Designing a minibinder against the ribonuclease P protein of Halieaceae

The site poses a problem of mixed chemistry. Arginines and lysines crowd around strands that display greasy side chains and backbone groups available for hydrogen bonding, and one small protein has to accommodate them all. The target is the protein component of ribonuclease P from Halieaceae, and the binder has 65 residues. Every structure and binding effect here is computed, not measured.

Target sequence: MPTLPLSAKLSERHHYSGVFNAPQIRVSTRSFLILAKPSPTKRSRIGIVVAKKHIRKATRRNRVKRIIREHFRLYQPSVSLDLVILARSPADQLSNPLVWRDLHHLWLALNKKACTLCVG

Starting binder: PIYYFDIDGKIIVIEFEYDDDDEDEDYYLAIAILIIMENYIGYEKYYAYDKNGDLIELEFYRDEQ

Backbone model:
């Protein structure tokens, strides 16, 4: 069972108290949560999260991660974003085509919100 | 909530002092990951852990084109 290494020394600690800047973009379906903000780089970046509490079997988690990774490769956001996508337990219930469908719906909503921020 | 990140052997801790009952762990975890993305660009292997030390699977990719 992987755990946080006991011998590791704290390199940095970040505390967030009071008001902090929330990400400007939030989109979701029952299966996925995306938080996003404009990227400081010219190219979009994605963080993909699948927790064992949501999807217990490793092969099933890998399936979802691979589909998300391939979708991101093929369909870049319309503006450069840093985005995090988190899979929830309903994602495990979806067939591969239905996962792709959910991601397309999410990307449409994501792009709409991102364009609104950029065109401001 | 508190999250631990092992990024190529460096331990980074992100802690939120406010506990907003309207937002679940998934929301705060996603925020923590966005903070990591802003501050630690270019790494390939990341390990995230919750307050109990349990592994949270996390992968980062960037647009290669």

The starting binder lays its second strand along target residues E12 to Y16, its fourth strand along target I46 to V50, and its helix across target L35 and V84. All mutations are in the binder, and each design is compared with the parent sequence, the best one so far.

1. E57→A removes a glutamate on the fourth strand that pairs its backbone with target V50 and forms salt bridges with target R61 and K65. The change is predicted to decrease affinity sharply. Alanine only grazes target I48, V49 and V50, and both the bridges and the backbone bond are gone. The carboxylate probably pins this end of the strand against the basic helix.

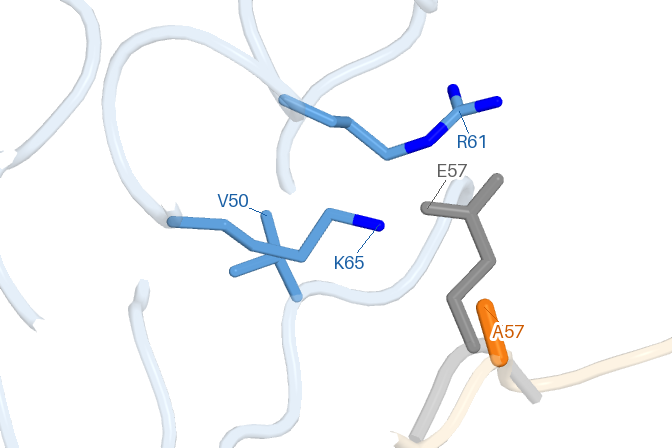
E57→A beside target V50, R61 and K65, with the old side chain gray, the new one orange and target residues blue. Dashes in these pictures mark polar contacts in a single prediction; some don't hold up in repeat predictions, and the text doesn't count them.

2. L55→E/R62→D replaces a loop leucine with no steady contact and an arginine that rests against target R45. Judged against the parent sequence, the pair confers improved predicted binding and is carried forward. E55 lightly touches target K52, and D62 brushes target S44, R45 and F72. Such slight contacts explain little, so the benefit may come from a more negative binder facing a positive surface. Neither mutation can be credited alone.

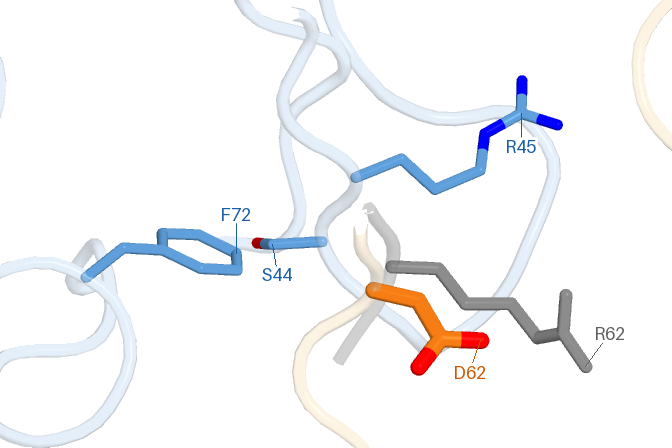
R62→D near target S44, R45 and F72.

3. N52→T/E57→W changes a loop asparagine with no lasting target contact, together with the glutamate that bridges target R61 and K65. The pair may render the binder far less potent in the model. T52 is also out of contact, while W57 leans on target K65 without the salt bridges or the backbone bond to target V50. Bulk seems a poor substitute for charge, although the two mutations are not separated.

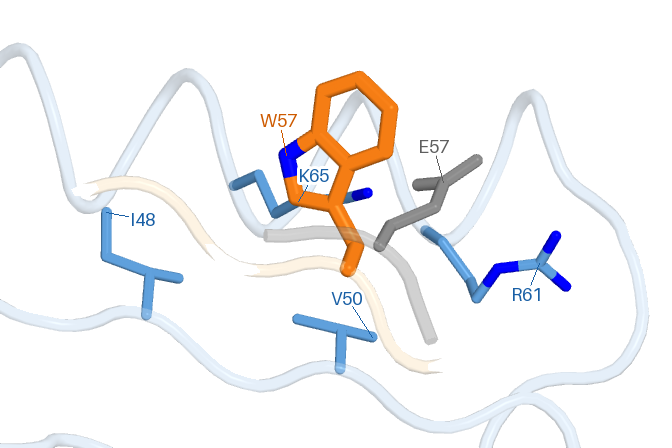
E57→W among target I48, V50, R61 and K65.

4. E57→M/Y61→D alters the same glutamate and a tyrosine that lies against target I46, I48 and R69. For this variant, the interface is computed to bind much worse. Both positions keep their backbone bonds, M57 touches target V50, R61 and K65, and D61 gains a salt bridge to target R69. That bridge apparently cannot repay the loss of the carboxylate at 57, the aromatic ring at 61, or both.

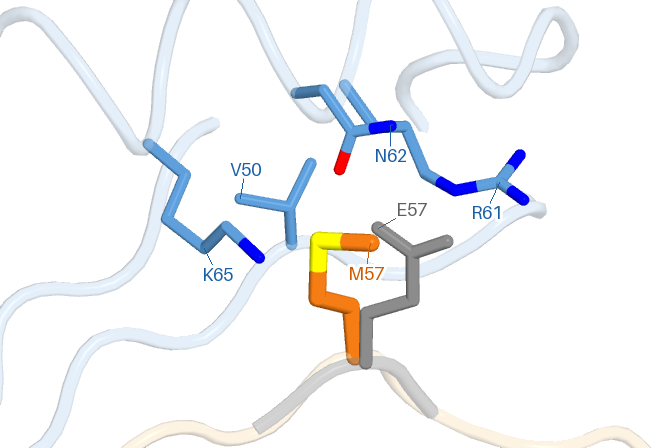
E57→M with target V50, R61, N62 and K65.

5. E15→K/E57→D shortens the acid at 57 and reverses a glutamate that bridges target R13 and pairs with the backbone of target H14 and Y16. When both enter the parent sequence, predicted binding holds steady. The pose shifts, K15 has no steady contact, and the second strand loses its backbone bonds to target E12. D57 keeps the bond to target V50 and both salt bridges, which suggests that those matter more.

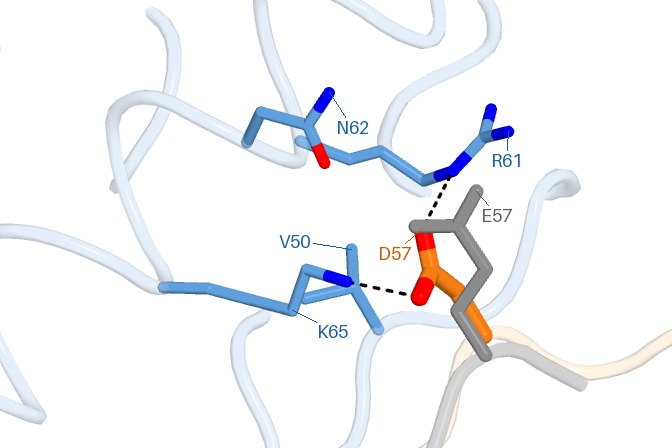
E57→D with target V50, R61, N62 and K65.

6. I12→N/G53→S replaces a second-strand isoleucine that rests on target E12 and a loop glycine that grazes target M1. The change decreases modelled affinity greatly. N12 only skims target E12 and H14, S53 has no steady contact, and neighboring backbone bonds to target E12 and H14 disappear. Design 5 tolerates similar losses, so contacts alone do not explain this. Asparagine may destabilize the strand, or the loop may need glycine's flexibility.

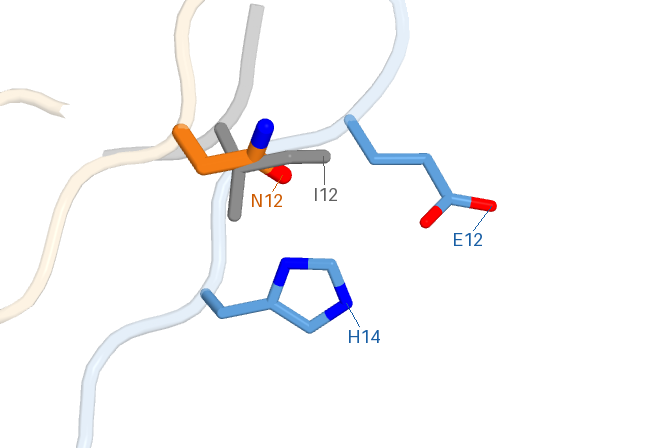
I12→N beside target E12 and H14.

7. E17→D/D63→S changes two loop acids. E17 pairs with the backbone of target Y16 and G18, while D63 bridges target R43 and contacts target S44, F72 and Q76. Against the parent sequence, the pair confers no change in predicted binding. D17 stays bonded to target Y16 and S63 to target S44, but the bridge from 63 is lost. That peripheral charge pair appears dispensable.

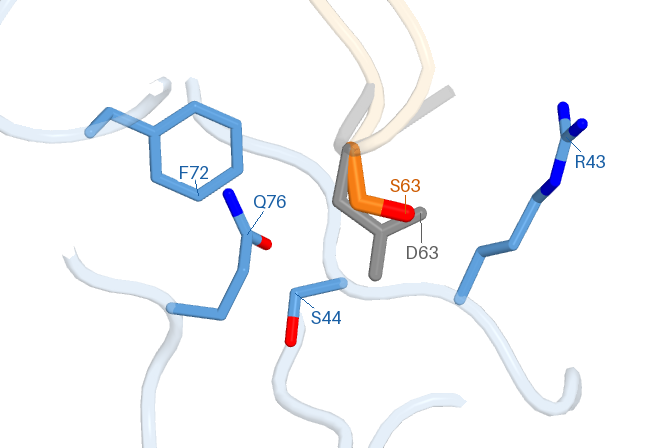
D63→S among target R43, S44, F72 and Q76.

8. E57→D, now alone, takes one methylene from the side chain that bridges target R61 and K65. The binder is expected to be about equally potent. Aspartate retains both bridges and the backbone bond to target V50. Set beside alanine, this argues that the position needs negative charge and is forgiving about length.

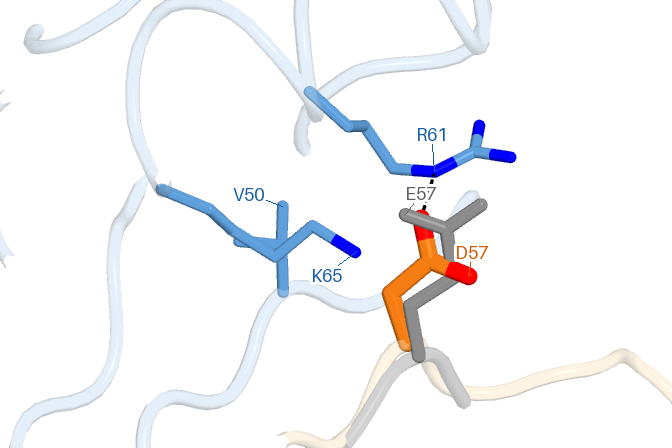
E57→D facing target V50, R61 and K65.

9. L34→M changes a helix leucine that sits against target L35, D82 and V84. For this variant, the interface is predicted to bind better, and M34 joins E55 and D62 in the parent sequence. Methionine keeps those contacts and also reaches target P23, A36, K37 and L83. Its longer, unbranched side chain probably fits this broad patch more closely while remaining hydrophobic.

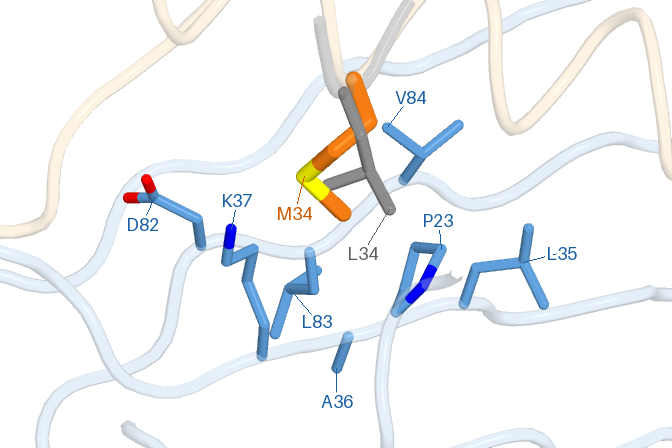
L34→M against target P23, L35, A36, K37, D82, L83 and V84.

10. E23→Y replaces a loop glutamate that has no steady target contact in the parent sequence. With the tyrosine in place, computed binding holds steady. The ring finds no partner either, so the position probably lies too far out to matter.

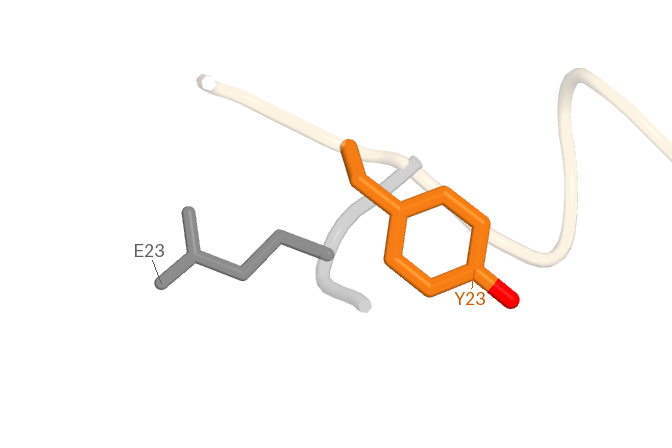
E23→Y, with the old binder laid onto the new pose and no target residue near enough to draw.

11. E57→K/Y61→Q reverses the charge facing target R61 and K65 and removes the tyrosine that covers target I46 and I48 and hydrogen bonds to target R69. The change decreases predicted affinity severely. Both backbone bonds survive, but K57 sits close to the like charge of target K65, and Q61 touches target R69 and F72 while leaving the isoleucines. Repulsion fits the other results at 57, but the tyrosine's share cannot be separated.

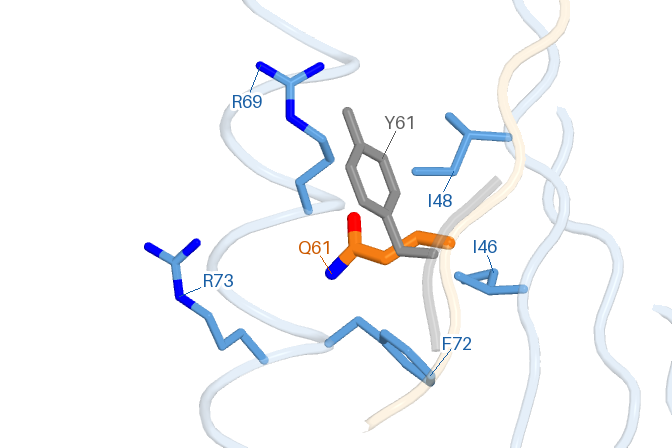
Y61→Q among target I46, I48, R69, F72 and R73.

12. V13→K/I14→L changes two second-strand residues. V13 pairs with the backbone of target E12 and H14 and rests on target R13, while I14 lies against target H14 and Y16. Judged against the parent sequence, they confer diminished binding in the model. K13 merely brushes target K9, L10 and S11, and L14 now meets target A8. The strand seems to have slipped, perhaps because two strand-favoring, β-branched residues are gone or because lysine is unwelcome near target R13.

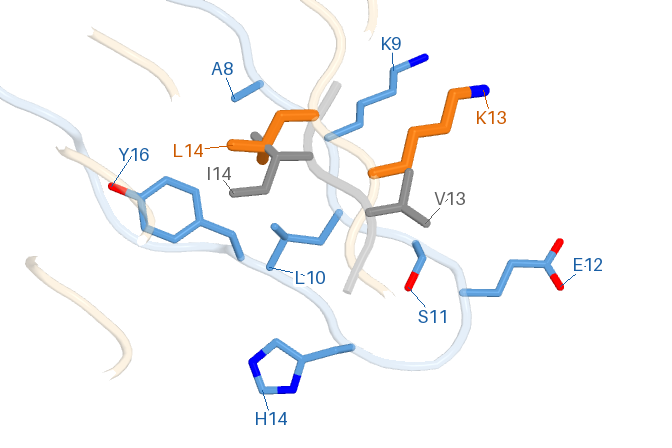
V13→K/I14→L with target A8, K9 to E12, H14 and Y16.

13. N39→L replaces a helix asparagine with no steady target contact. The model suggests that this renders the binder less potent. Leucine scarcely reaches target Y16, while binder I11 and I12 lose contacts with target A8 and E12. The cause is unclear from these contacts and may be an indirect effect on the binder's own packing.

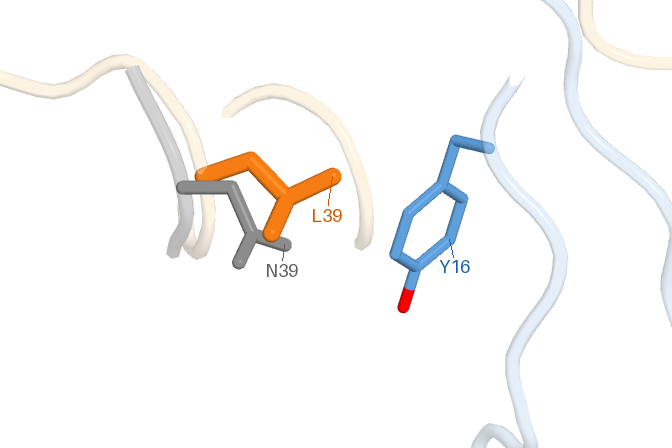
N39→L near target Y16.

14. E38→K reverses a helix glutamate that bridges target K37 but also lies near the like charge of target D82. For this variant, the interface is predicted to bind no differently. K38 now has its own like-charge neighbor in target K37. With both signs nearby, attraction and repulsion may roughly cancel for either residue.

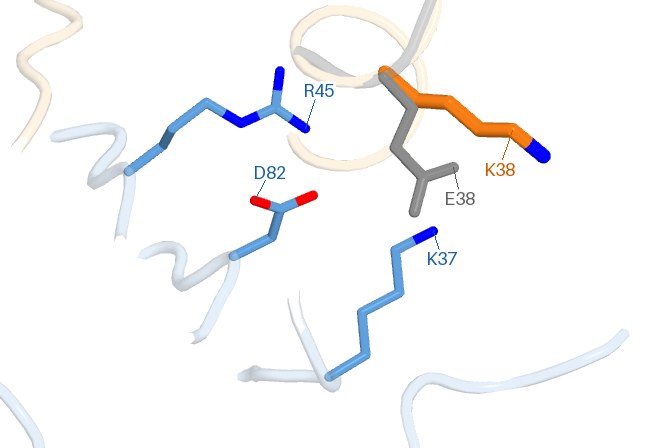
E38→K near target K37, R45 and D82.

15. E15→K/E17→D alters the glutamate that bridges target R13 and another that bonds to target H15 and Y16. When the pair is introduced, modelled binding holds steady. K15 only grazes target A8, K9 and L10, D17 grazes target S7, and the strand's pairing with target E12 is lost. Binder M34 and E38 pick up target F20, which may compensate. The exact register of this edge seems negotiable.

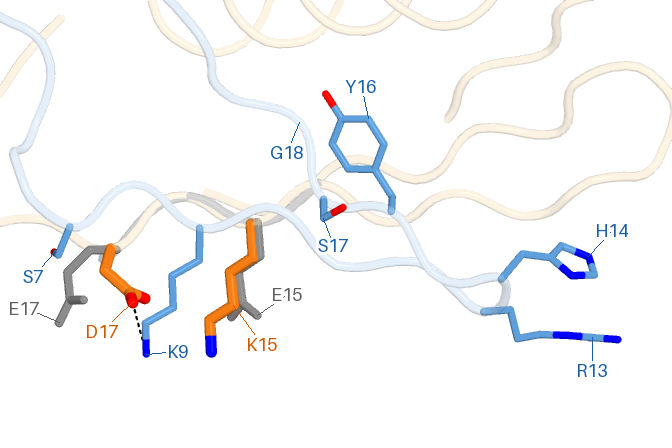
E15→K/E17→D with target S7, K9, R13, H14 and Y16 to G18.

16. E15→V/D62→M removes two acids, which in the parent sequence bridge target R13 and R43 respectively. The change does not alter predicted affinity. V15 keeps the backbone bonds to target H14 and Y16 and rests on target H15, while M62 lies along target R43 and R45. Neither bridge appears essential, perhaps because nonpolar contact makes up the difference.

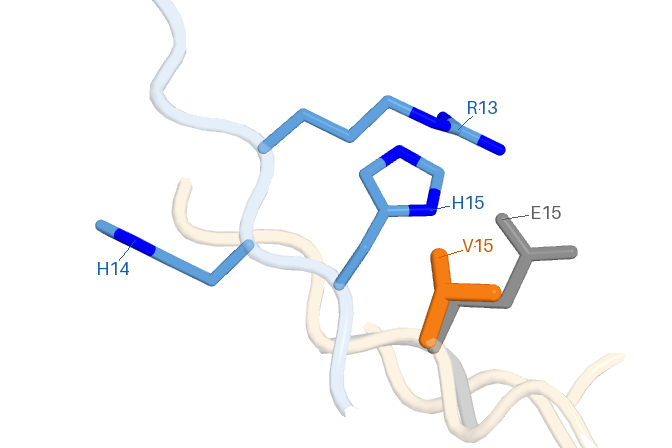
E15→V beside target R13, H14 and H15.

17. V13→I enlarges the valine that pairs with target E12 and H14 and rests on target R13. Against the parent sequence, it confers no change in computed binding. Isoleucine makes the same contacts, as one would expect from another β-branched hydrophobic residue.

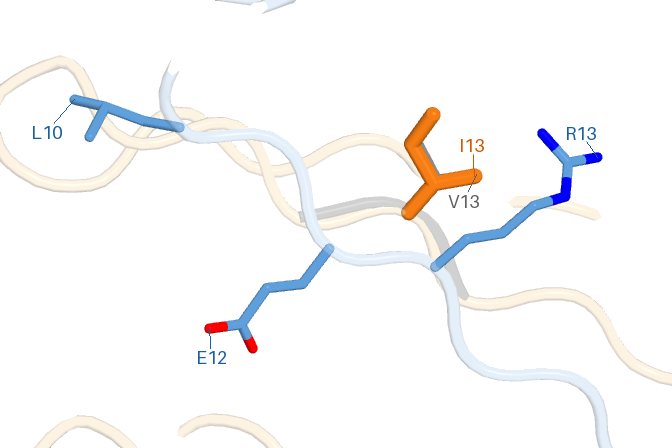
V13→I beside target L10, E12 and R13.

18. I33→W replaces a helix isoleucine seated on target V49 and V84. The mutation is predicted to leave the binder less potent. Tryptophan keeps both contacts, reaches target G47 and hydrogen bonds to the backbone of target I48. However, binder M34 and M37 lose target D82, and M37 also loses target R45. The large ring probably props the helix away from its other partners.

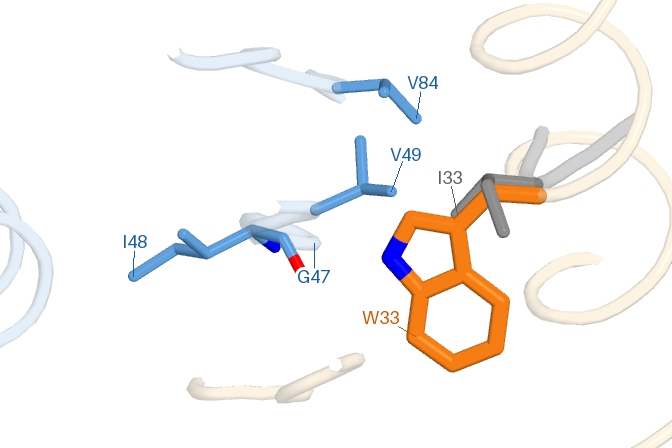
I33→W against target G47, I48, V49 and V84.

19. D54→E lengthens a loop aspartate with no steady target contact. For this variant, the interface is expected to bind no differently. Glutamate does reach target R56 and forms a salt bridge, but such a pair on a flexible loop probably gains little over contact with water.

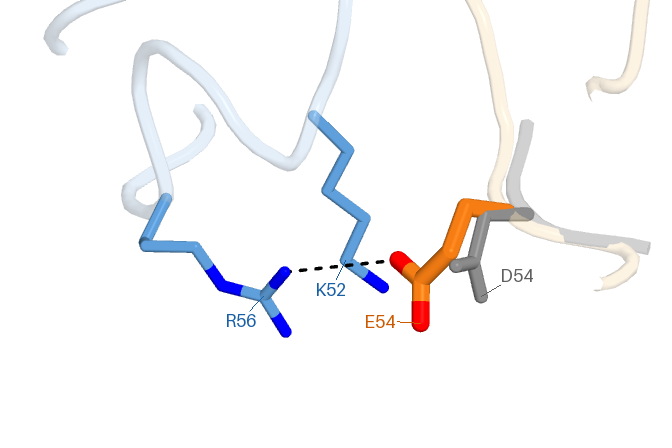
D54→E near target K52 and R56.

The best design overall is design 9, which carries L34→M/L55→E/R62→D and is predicted to bind better than the starting binder. In its confidently modelled interface, E55 bridges target K52 and D62 bridges target R43.

Final binder: PIYYFDIDGKIIVIEFEYDDDDEDEDYYLAIAIMIIMENYIGYEKYYAYDKNGDEIELEFYDDEQ

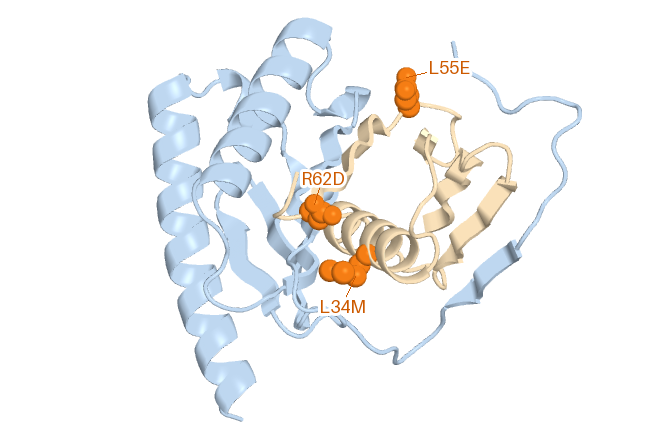
The final complex, with the target pale blue, the binder pale orange and the side chains that differ from the start as orange spheres.

The predictions favor a binder that pairs its fourth strand with target I46 to V50 and holds a carboxylate at position 57, either glutamate or aspartate, toward target R61 and K65. Every design without that acid fares far worse. Tyrosine is the prudent choice at 61, although it is never changed alone. On the helix, the predictions favor methionine over leucine at 34, spread across target L35 and V84, and isoleucine over tryptophan at 33.

Acids at 55 and 62 help as a pair, whereas the charges at 15, 23, 38 and 63 look replaceable. On the second strand, position 13 accepts valine or isoleucine, and it is safest to keep the isoleucines at 12 and 14, along with binder N39 and G53. The main things to avoid are neutral or positive residues at 57, polar replacements at 12 and 13, and excess bulk under the helix.